# Tuning a nanobody against a plant J domain

The starting design was a 115-residue nanobody that had no well-defined way of sitting on its target, a J domain-containing protein from flowering plants (Mesangiospermae).

Target sequence: MEGSVARELLGFPPDSRPSPSQVKAAYKRKAWESHPDRFPAHEKVSAESKFKSISEAYSLLQAGQFLAFIYFETASR

Starting nanobody: QLQLVESGGGLVQAGGSMRLSCAASRNIEDDPMGWHRQAPGKQRELVAKIGDGVSDYADSVKGRFTISRDNTKNTVYLQMNSLKVEDTAVYYCAAFDLDTNSLYWGQGTQVTVSS

Predicted starting complex, target first:
């Protein structure tokens, strides 16, 4: 999954640089909206697919933000 | 494990007001939370939700219901004004918990609006 796609899935402009707190808040909201437990049985498969995509997007952006943080710390002697 | 306990339901006359409470077993500061309701013979429907600074409502309750949060008490409220007979339902509180990546539900509280 591309970073731009992950940002769009979480509701950010594809070129944006959302903060860690913004990414976390967006994930919580998107996870609520797509959670299969909120849907009737005939919609659960679609909801599960979307919930997985939202979770993957969150994991990708978290990993990128962690790497940026580590780089900043090592560059800021 | 997050536990949610609803209270405040009961019998009320049409045009009346009632406040529901949903107490959480832990800090819920910015967790997405909401109220759903299920009338007899109908599917459960979203009534109101509150997240990171944003509240949203079903069209049928806009202007009459207000969702709010008191983080010092780990509690979310639903203030229901100008109640109508069609608001009669079991009201459920739900919350998303990031640590377990799960949605949790309360046991429900009955609201009955009589004409």
């Amino acid at each position: 999954m591309e970073g731009s796609v992950a940002r769009e899935l979480l509701g950010f402009p594809p070129d944006s640089r959302p903060s860690p707190s913004q990414v976390k808040a967006a994930y919580k909201r998107k996870a609520w909206e797509s959670h299969p437990d909120r849907f009737p049985a005939h919609e659960k498969v679609s909801a599960e697919s979307k919930f997985k995509s939202i979770s993957e997007a969150y994991s990708l952006l978290q990993a990128g933000q962690f790497l940026a943080f580590i780089y900043f710390e090592t560059a800021s002697r | 494990q997050l536990q949610l306990v609803e209270s405040g339901g009961g019998l009320v006359q049409a045009g009346g007001s009632m406040r529901l409470s949903c107490a959480a077993s832990r800090n819920i500061e910015d967790d997405p939370m909401g109220w759903h309701r299920q009338a007899p013979g109908k599917q459960r429907e979203l009534v109101a939700k509150i997240g990171d600074g944003v509240s949203d409502y079903a069209d049928s309750v806009k202007g009459r219901f207000t969702i709010s949060r008191d983080n010092t008490k780990n509690t979310v409220y639903l203030q229901m004004n100008s109640l109508k007979v069609e608001d009669t339902a079991v009201y459920y509180c739900a919350a998303f918990d990031l640590d377990t990546n799960s949605l949790y539900w309360g046991q429900g509280t009955q609201v009955t609006v009589s004409s």

Every structure and binding verdict here was computed, not measured. Each step edited the best design so far, called the template. Residues are numbered sequentially along each chain, not by an antibody scheme.

## Step 1: D31E

From what the model said, D31E likely diminished binding. It lengthened a CDR1 side chain while keeping its charge, but neither version docked reliably, so no contact explained the loss.

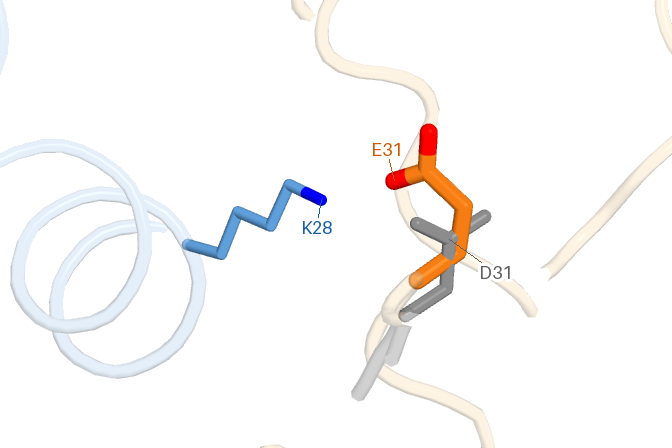
D31E beside target K28, with the old side chain gray, the new one orange and target residues blue. In every panel, a dashed line is a polar contact in that particular model; some don't hold up in repeat predictions, and the text doesn't count them.

## Step 2: N101R and L103Y

With N101R and L103Y made, binding was predicted to be poorer. CDR3 acquired a positive charge and an aromatic ring, yet the nanobody still found no settled position.

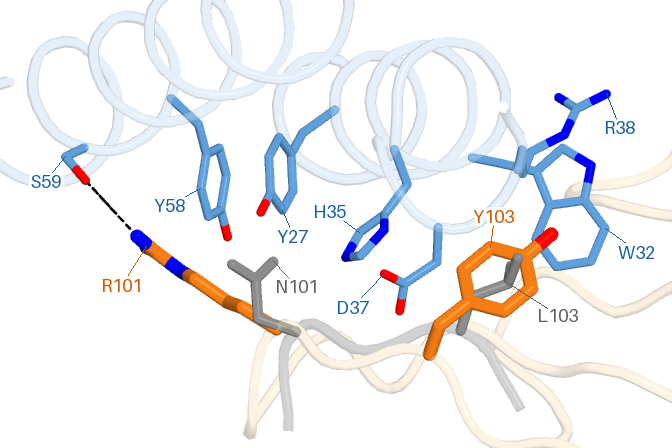
N101R and L103Y with target residues including Y27, W32, H35 and R38.

## Step 3: P32D and K49Y

Put simply, P32D with K49Y made the modelled binder stick less tightly. An acid replaced a rigid CDR1 proline and CDR2 lost a positive charge, with no trustworthy interface to show which mattered.

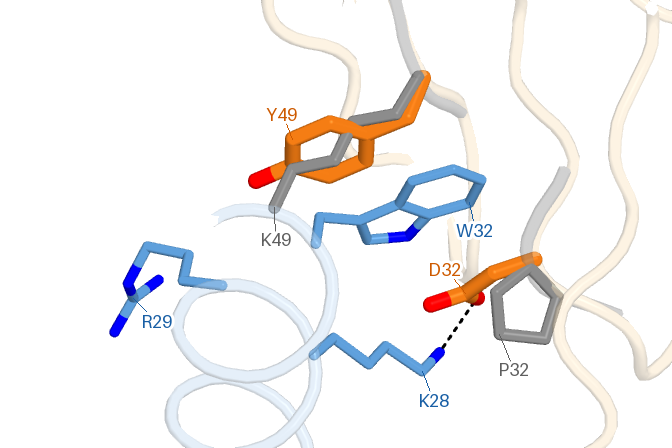
P32D and K49Y near target K28, R29 and W32, with the old binder laid onto the new pose.

## Step 4: F96I and N101W

Given F96I and N101W, the variant was expected to fall short of the template. CDR3 gave up an aromatic ring at one position and gained a larger one at another, and placement stayed uncertain.

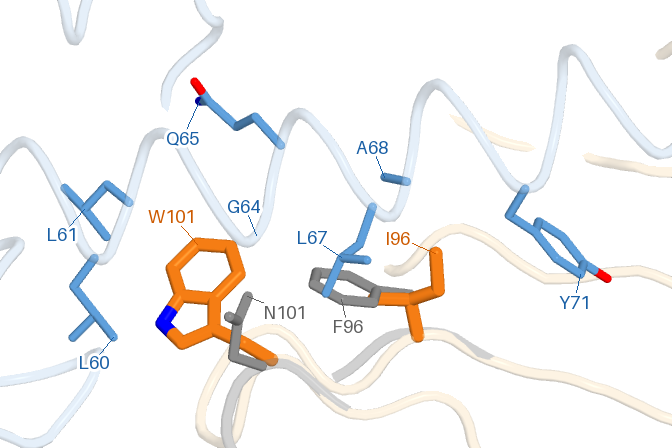
F96I and N101W near target L60, L61, L67 and Y71, with the old binder laid onto the new pose.

## Step 5: M33F

According to the model, M33F likely weakened binding. Swapping a flexible CDR1 methionine for a rigid ring produced no dependable contacts to interpret, and the starting design remained the template.

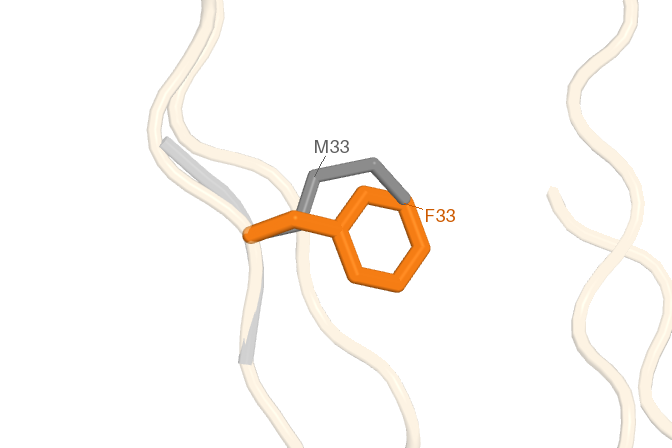
M33F, with the old binder laid onto the new pose and no target residue close enough to draw.

## Step 6: L98A and N101S

Once L98A and N101S were made, predicted binding was far better. The nanobody now took up a definite position, with CDR3 against a target helix: A98 rested on target Y27 and K28, and S101 hydrogen-bonded to that same tyrosine.

Both side chains had become smaller, which plausibly let the loop approach the helix, though their contributions could not be separated. Both were carried forward.

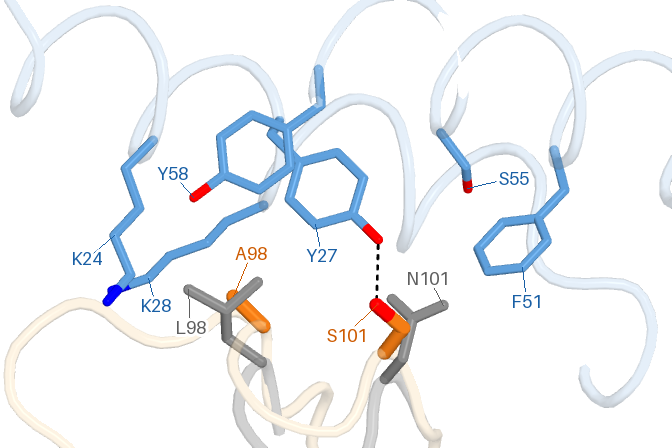
L98A and N101S with target residues including K24, Y27, K28 and Y58.

## Step 7: G51F

G51F made the binder stick more tightly in the prediction. The CDR2 glycine had made no lasting contact, whereas the phenylalanine lay across target A25, K28 and R29. Lysine and arginine have hydrocarbon stems beneath their charged tips, and alongside alanine these can form a shelf for a ring.

Binder D30 and D31 lost their salt bridges to target K28, while D30 gained a backbone hydrogen bond to it. The new packing apparently outweighed the lost charge pairs, and G51F joined the template.

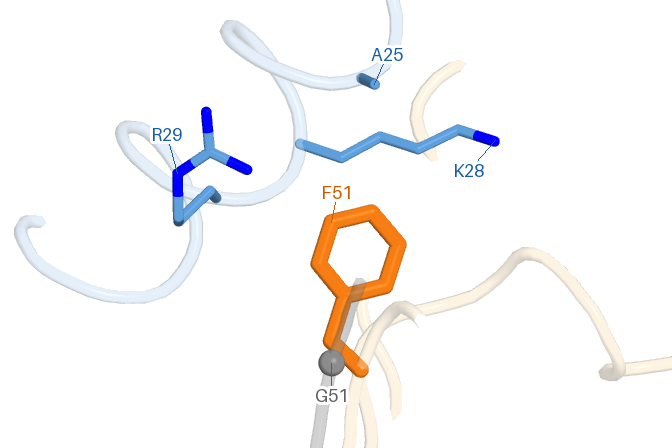
G51F with target A25, K28 and R29.

## Step 8: D30Q and G34W

Given D30Q and G34W, the variant was expected to roughly equal the template. In CDR1, Q30 kept the backbone hydrogen bond to target K28. Where G34 had only grazed target W32, the tryptophan pressed against target A31, W32 and R38 and hydrogen-bonded to the W32 backbone.

Binder I50 and F51 also gained contacts with target W32, but binder H36 and A94 lost theirs. Binder F51 left target A25, and binder K49 came near the similarly charged target R38. Gains and losses seemed to cancel, and neither edit was kept.

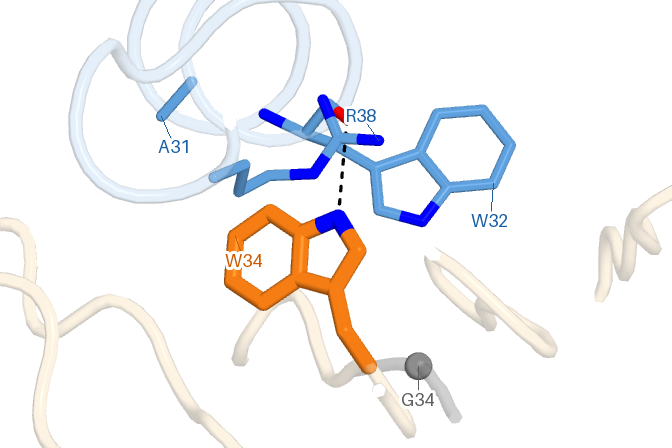
G34W with target A31, W32 and R38.

## Step 9: F51E

From what the model said, F51E in the binder likely diminished binding greatly. The glutamate still touched target R29 and formed a salt bridge with it, but no longer covered target A25 or K28. Binder D31 regained its salt bridge to K28 as D30 lost its backbone bond. Even beside basic residues, a broad nonpolar face evidently served better than a complementary charge.

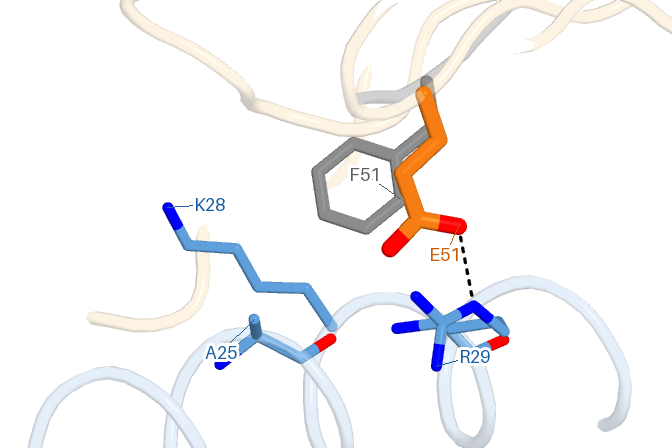
F51E with target A25, K28 and R29.

## Step 10: G34V and F96W

With G34V and F96W made, binding was predicted to be much poorer, and the docking became unreliable. In CDR3, F96 had nestled among target Y27, K28, A31, H35 and the target's own F51. Tryptophan may have been too large for that site, although a branched valine near target W32 could also have interfered.

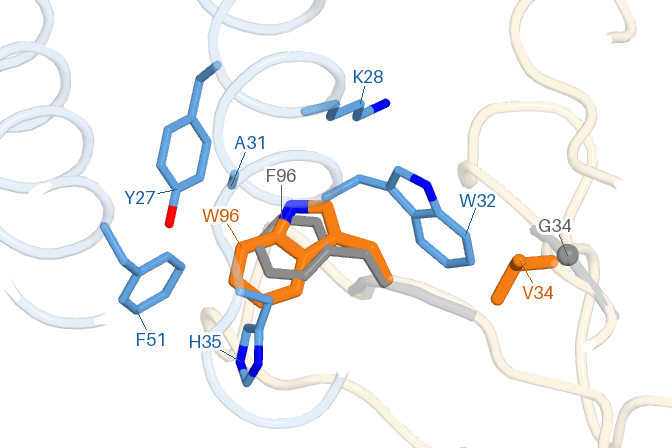
G34V and F96W near target Y27, A31, W32 and H35, with the variant laid onto the earlier design's pose.

## Step 11: P32I and G53D

Put simply, P32I with G53D made the modelled binder stick far less tightly, leaving no clear placement. Binder P32 had leaned on target K28 and W32, while G53 had no steady partner. Isoleucine may have crowded the interface, or CDR2 may have needed glycine's backbone freedom.

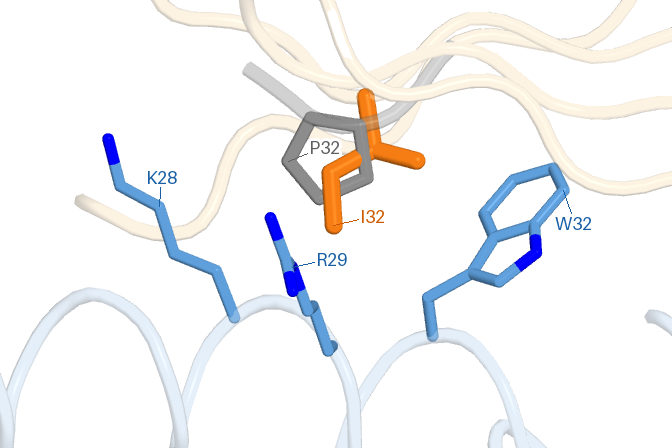
P32I with target K28, R29 and W32.

## Step 12: F51Y and A98I

Given F51Y and A98I, the variant was expected to fall well short of the template. The tyrosine kept the phenylalanine's packing partners, and I98 reached beyond target Y27 and K28 to K24 and Y58. Binder D99 lost its salt bridge to target K24, while binder K49 gained one to target E33.

The bulkier isoleucine may have displaced the D99 pairing, but the contacts did not readily explain so large a drop.

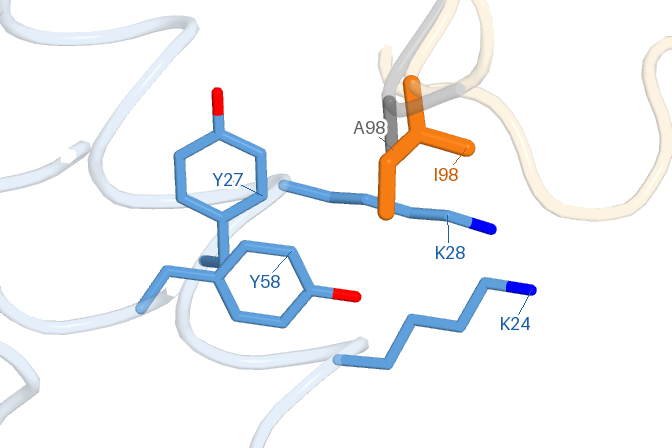
A98I with target K24, Y27, K28 and Y58.

## Step 13: A94I and L103D

The model indicated that A94I with L103D likely weakened binding severely. In the template's CDR3, A94 had touched target W32, and L103 had spread over target W32, H35, D37 and R38. Now I94 made no steady contact, and D103 held only H35, gaining a hydrogen bond there but lying near the negative D37.

The nanobody shifted: its K49 met target W32 and R38, its framework H36 lost its packing on both, and its Q43 left target P40. Charge repulsion and lost nonpolar packing probably both contributed.

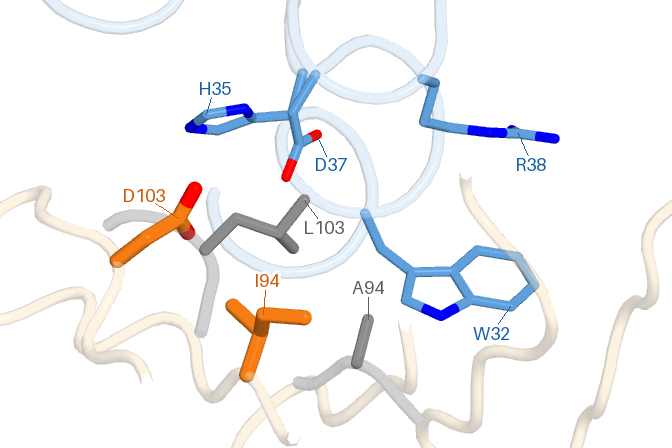
A94I and L103D with target W32, H35, D37 and R38.

## Step 14: A98I and L103S

With A98I and L103S made, predicted binding was far poorer, and no dependable complex emerged. The pair added bulk where alanine had fitted against target Y27 and K28, and removed the leucine covering target W32 and H35. Either could have been responsible, and the step 7 design stayed the template.

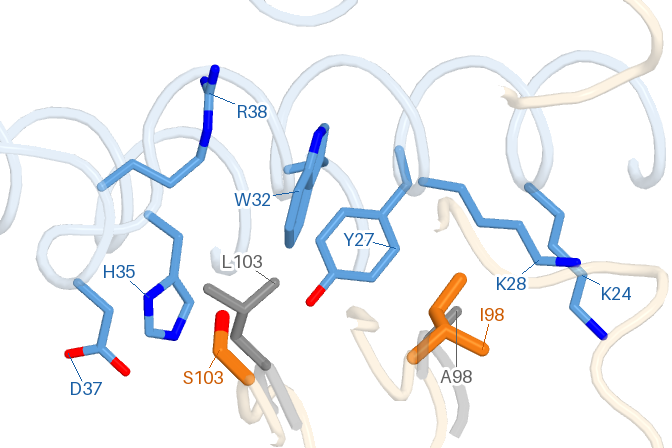
A98I and L103S with target residues including Y27, K28, W32 and H35.

## Step 15: P32V and S101H

P32V with S101H made the binder stick more tightly in the model. Valine preserved the proline's contacts with target K28 and W32. Histidine kept a hydrogen bond to target Y27 and added packing against target Y27 and Y58.

A polar ring suits a pair of tyrosines, offering both a bonding partner and a flat surface. That was a plausible source of the gain, though neither edit was tested alone. Both entered the template.

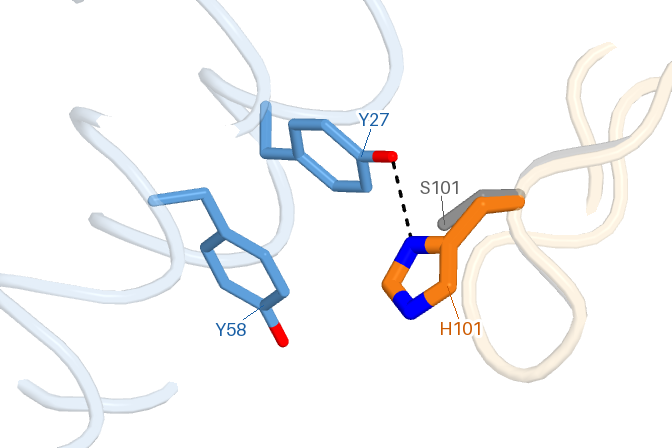
S101H with target Y27 and Y58.

## Step 16: F51L and F96Y

Given F51L and F96Y, the variant was expected to fall far below the template, and it had no reliable position. Leucine removed the flat ring lying over target A25, K28 and R29, while tyrosine brought a hydroxyl to the site beside target Y27, A31 and H35. Burying a hydroxyl without a partner is costly, so either edit might have unsettled the interface.

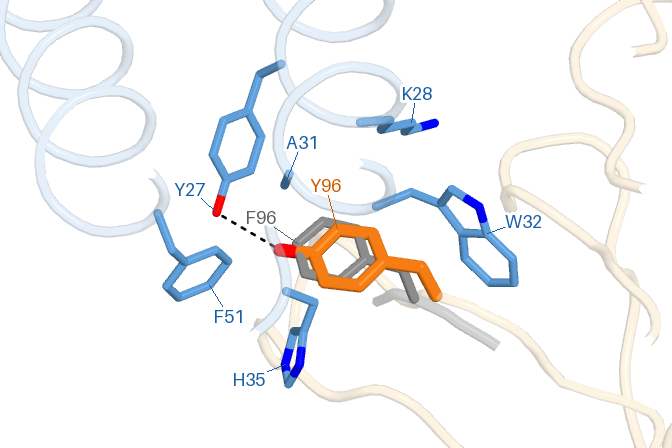
F96Y with target Y27, K28, A31, W32, H35 and F51.

## Step 17: A94V and L103Y

From what the model said, A94V with L103Y likely diminished binding sharply, and the docking again became uncertain. Binder A94 and L103 had both touched target W32, with the leucine also reaching target H35 and R38. Enlarging both may have overfilled the space around the tryptophan, and the edits were dropped.

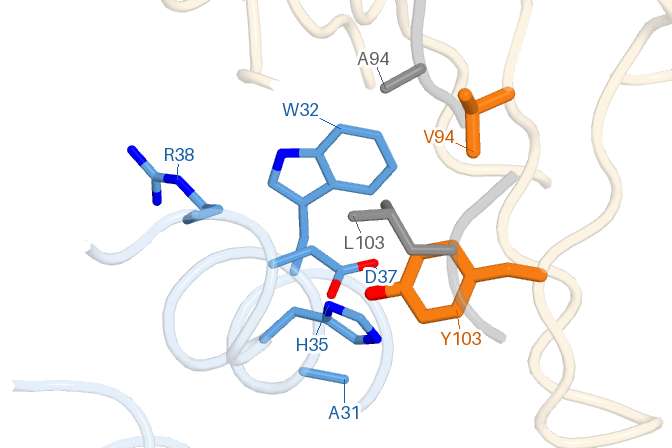
A94V and L103Y with target A31, W32, H35, D37 and R38.

## The final design: P32V, G51F, L98A and N101H

The best design was the one from step 15, with a confidently modelled interface and far better predicted binding than the start.

Final nanobody: QLQLVESGGGLVQAGGSMRLSCAASRNIEDDVMGWHRQAPGKQRELVAKIFDGVSDYADSVKGRFTISRDNTKNTVYLQMNSLKVEDTAVYYCAAFDADTHSLYWGQGTQVTVSS

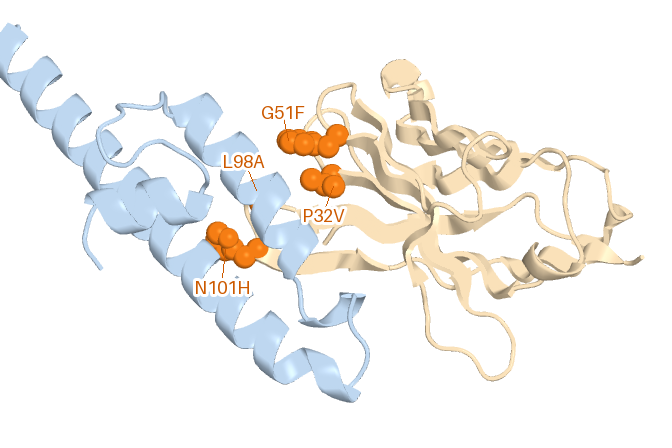
The whole final complex, with the target pale blue, the binder pale orange and side chains that differ from the start as orange spheres.

The predictions favored a binder that covered the target's helical face from K24 to W32 and continued to H35 and R38. Rings carried much of that interface: binder F51 on target A25, K28 and R29, binder F96 in the site around target A31, and binder H101 against target Y27 and Y58. Only position 51 was probed by single edits, and there phenylalanine beat both glycine and glutamate.

Between the rings, the favored binder side chains were modest and nonpolar: valine at 32, alanine at 94 and 98, and leucine at 103. Polar contacts lined the edges, with salt bridges from binder D52 to target R29 and from binder D99 to target K24, and a backbone hydrogen bond between binder D30 and target K28. The binder's framework helped too, with H36 and W105 meeting target R38 and Q43 touching target P40.

The predictions argued against trading the ring at binder position 51 for an acid. With less certainty, because the edits came in pairs, they also disfavored branched side chains at 94 or 98 and every replacement tried for F96 or L103. Overall they favored a close fit, and extra contacts or salt bridges were no guarantee of a gain when existing ones were displaced.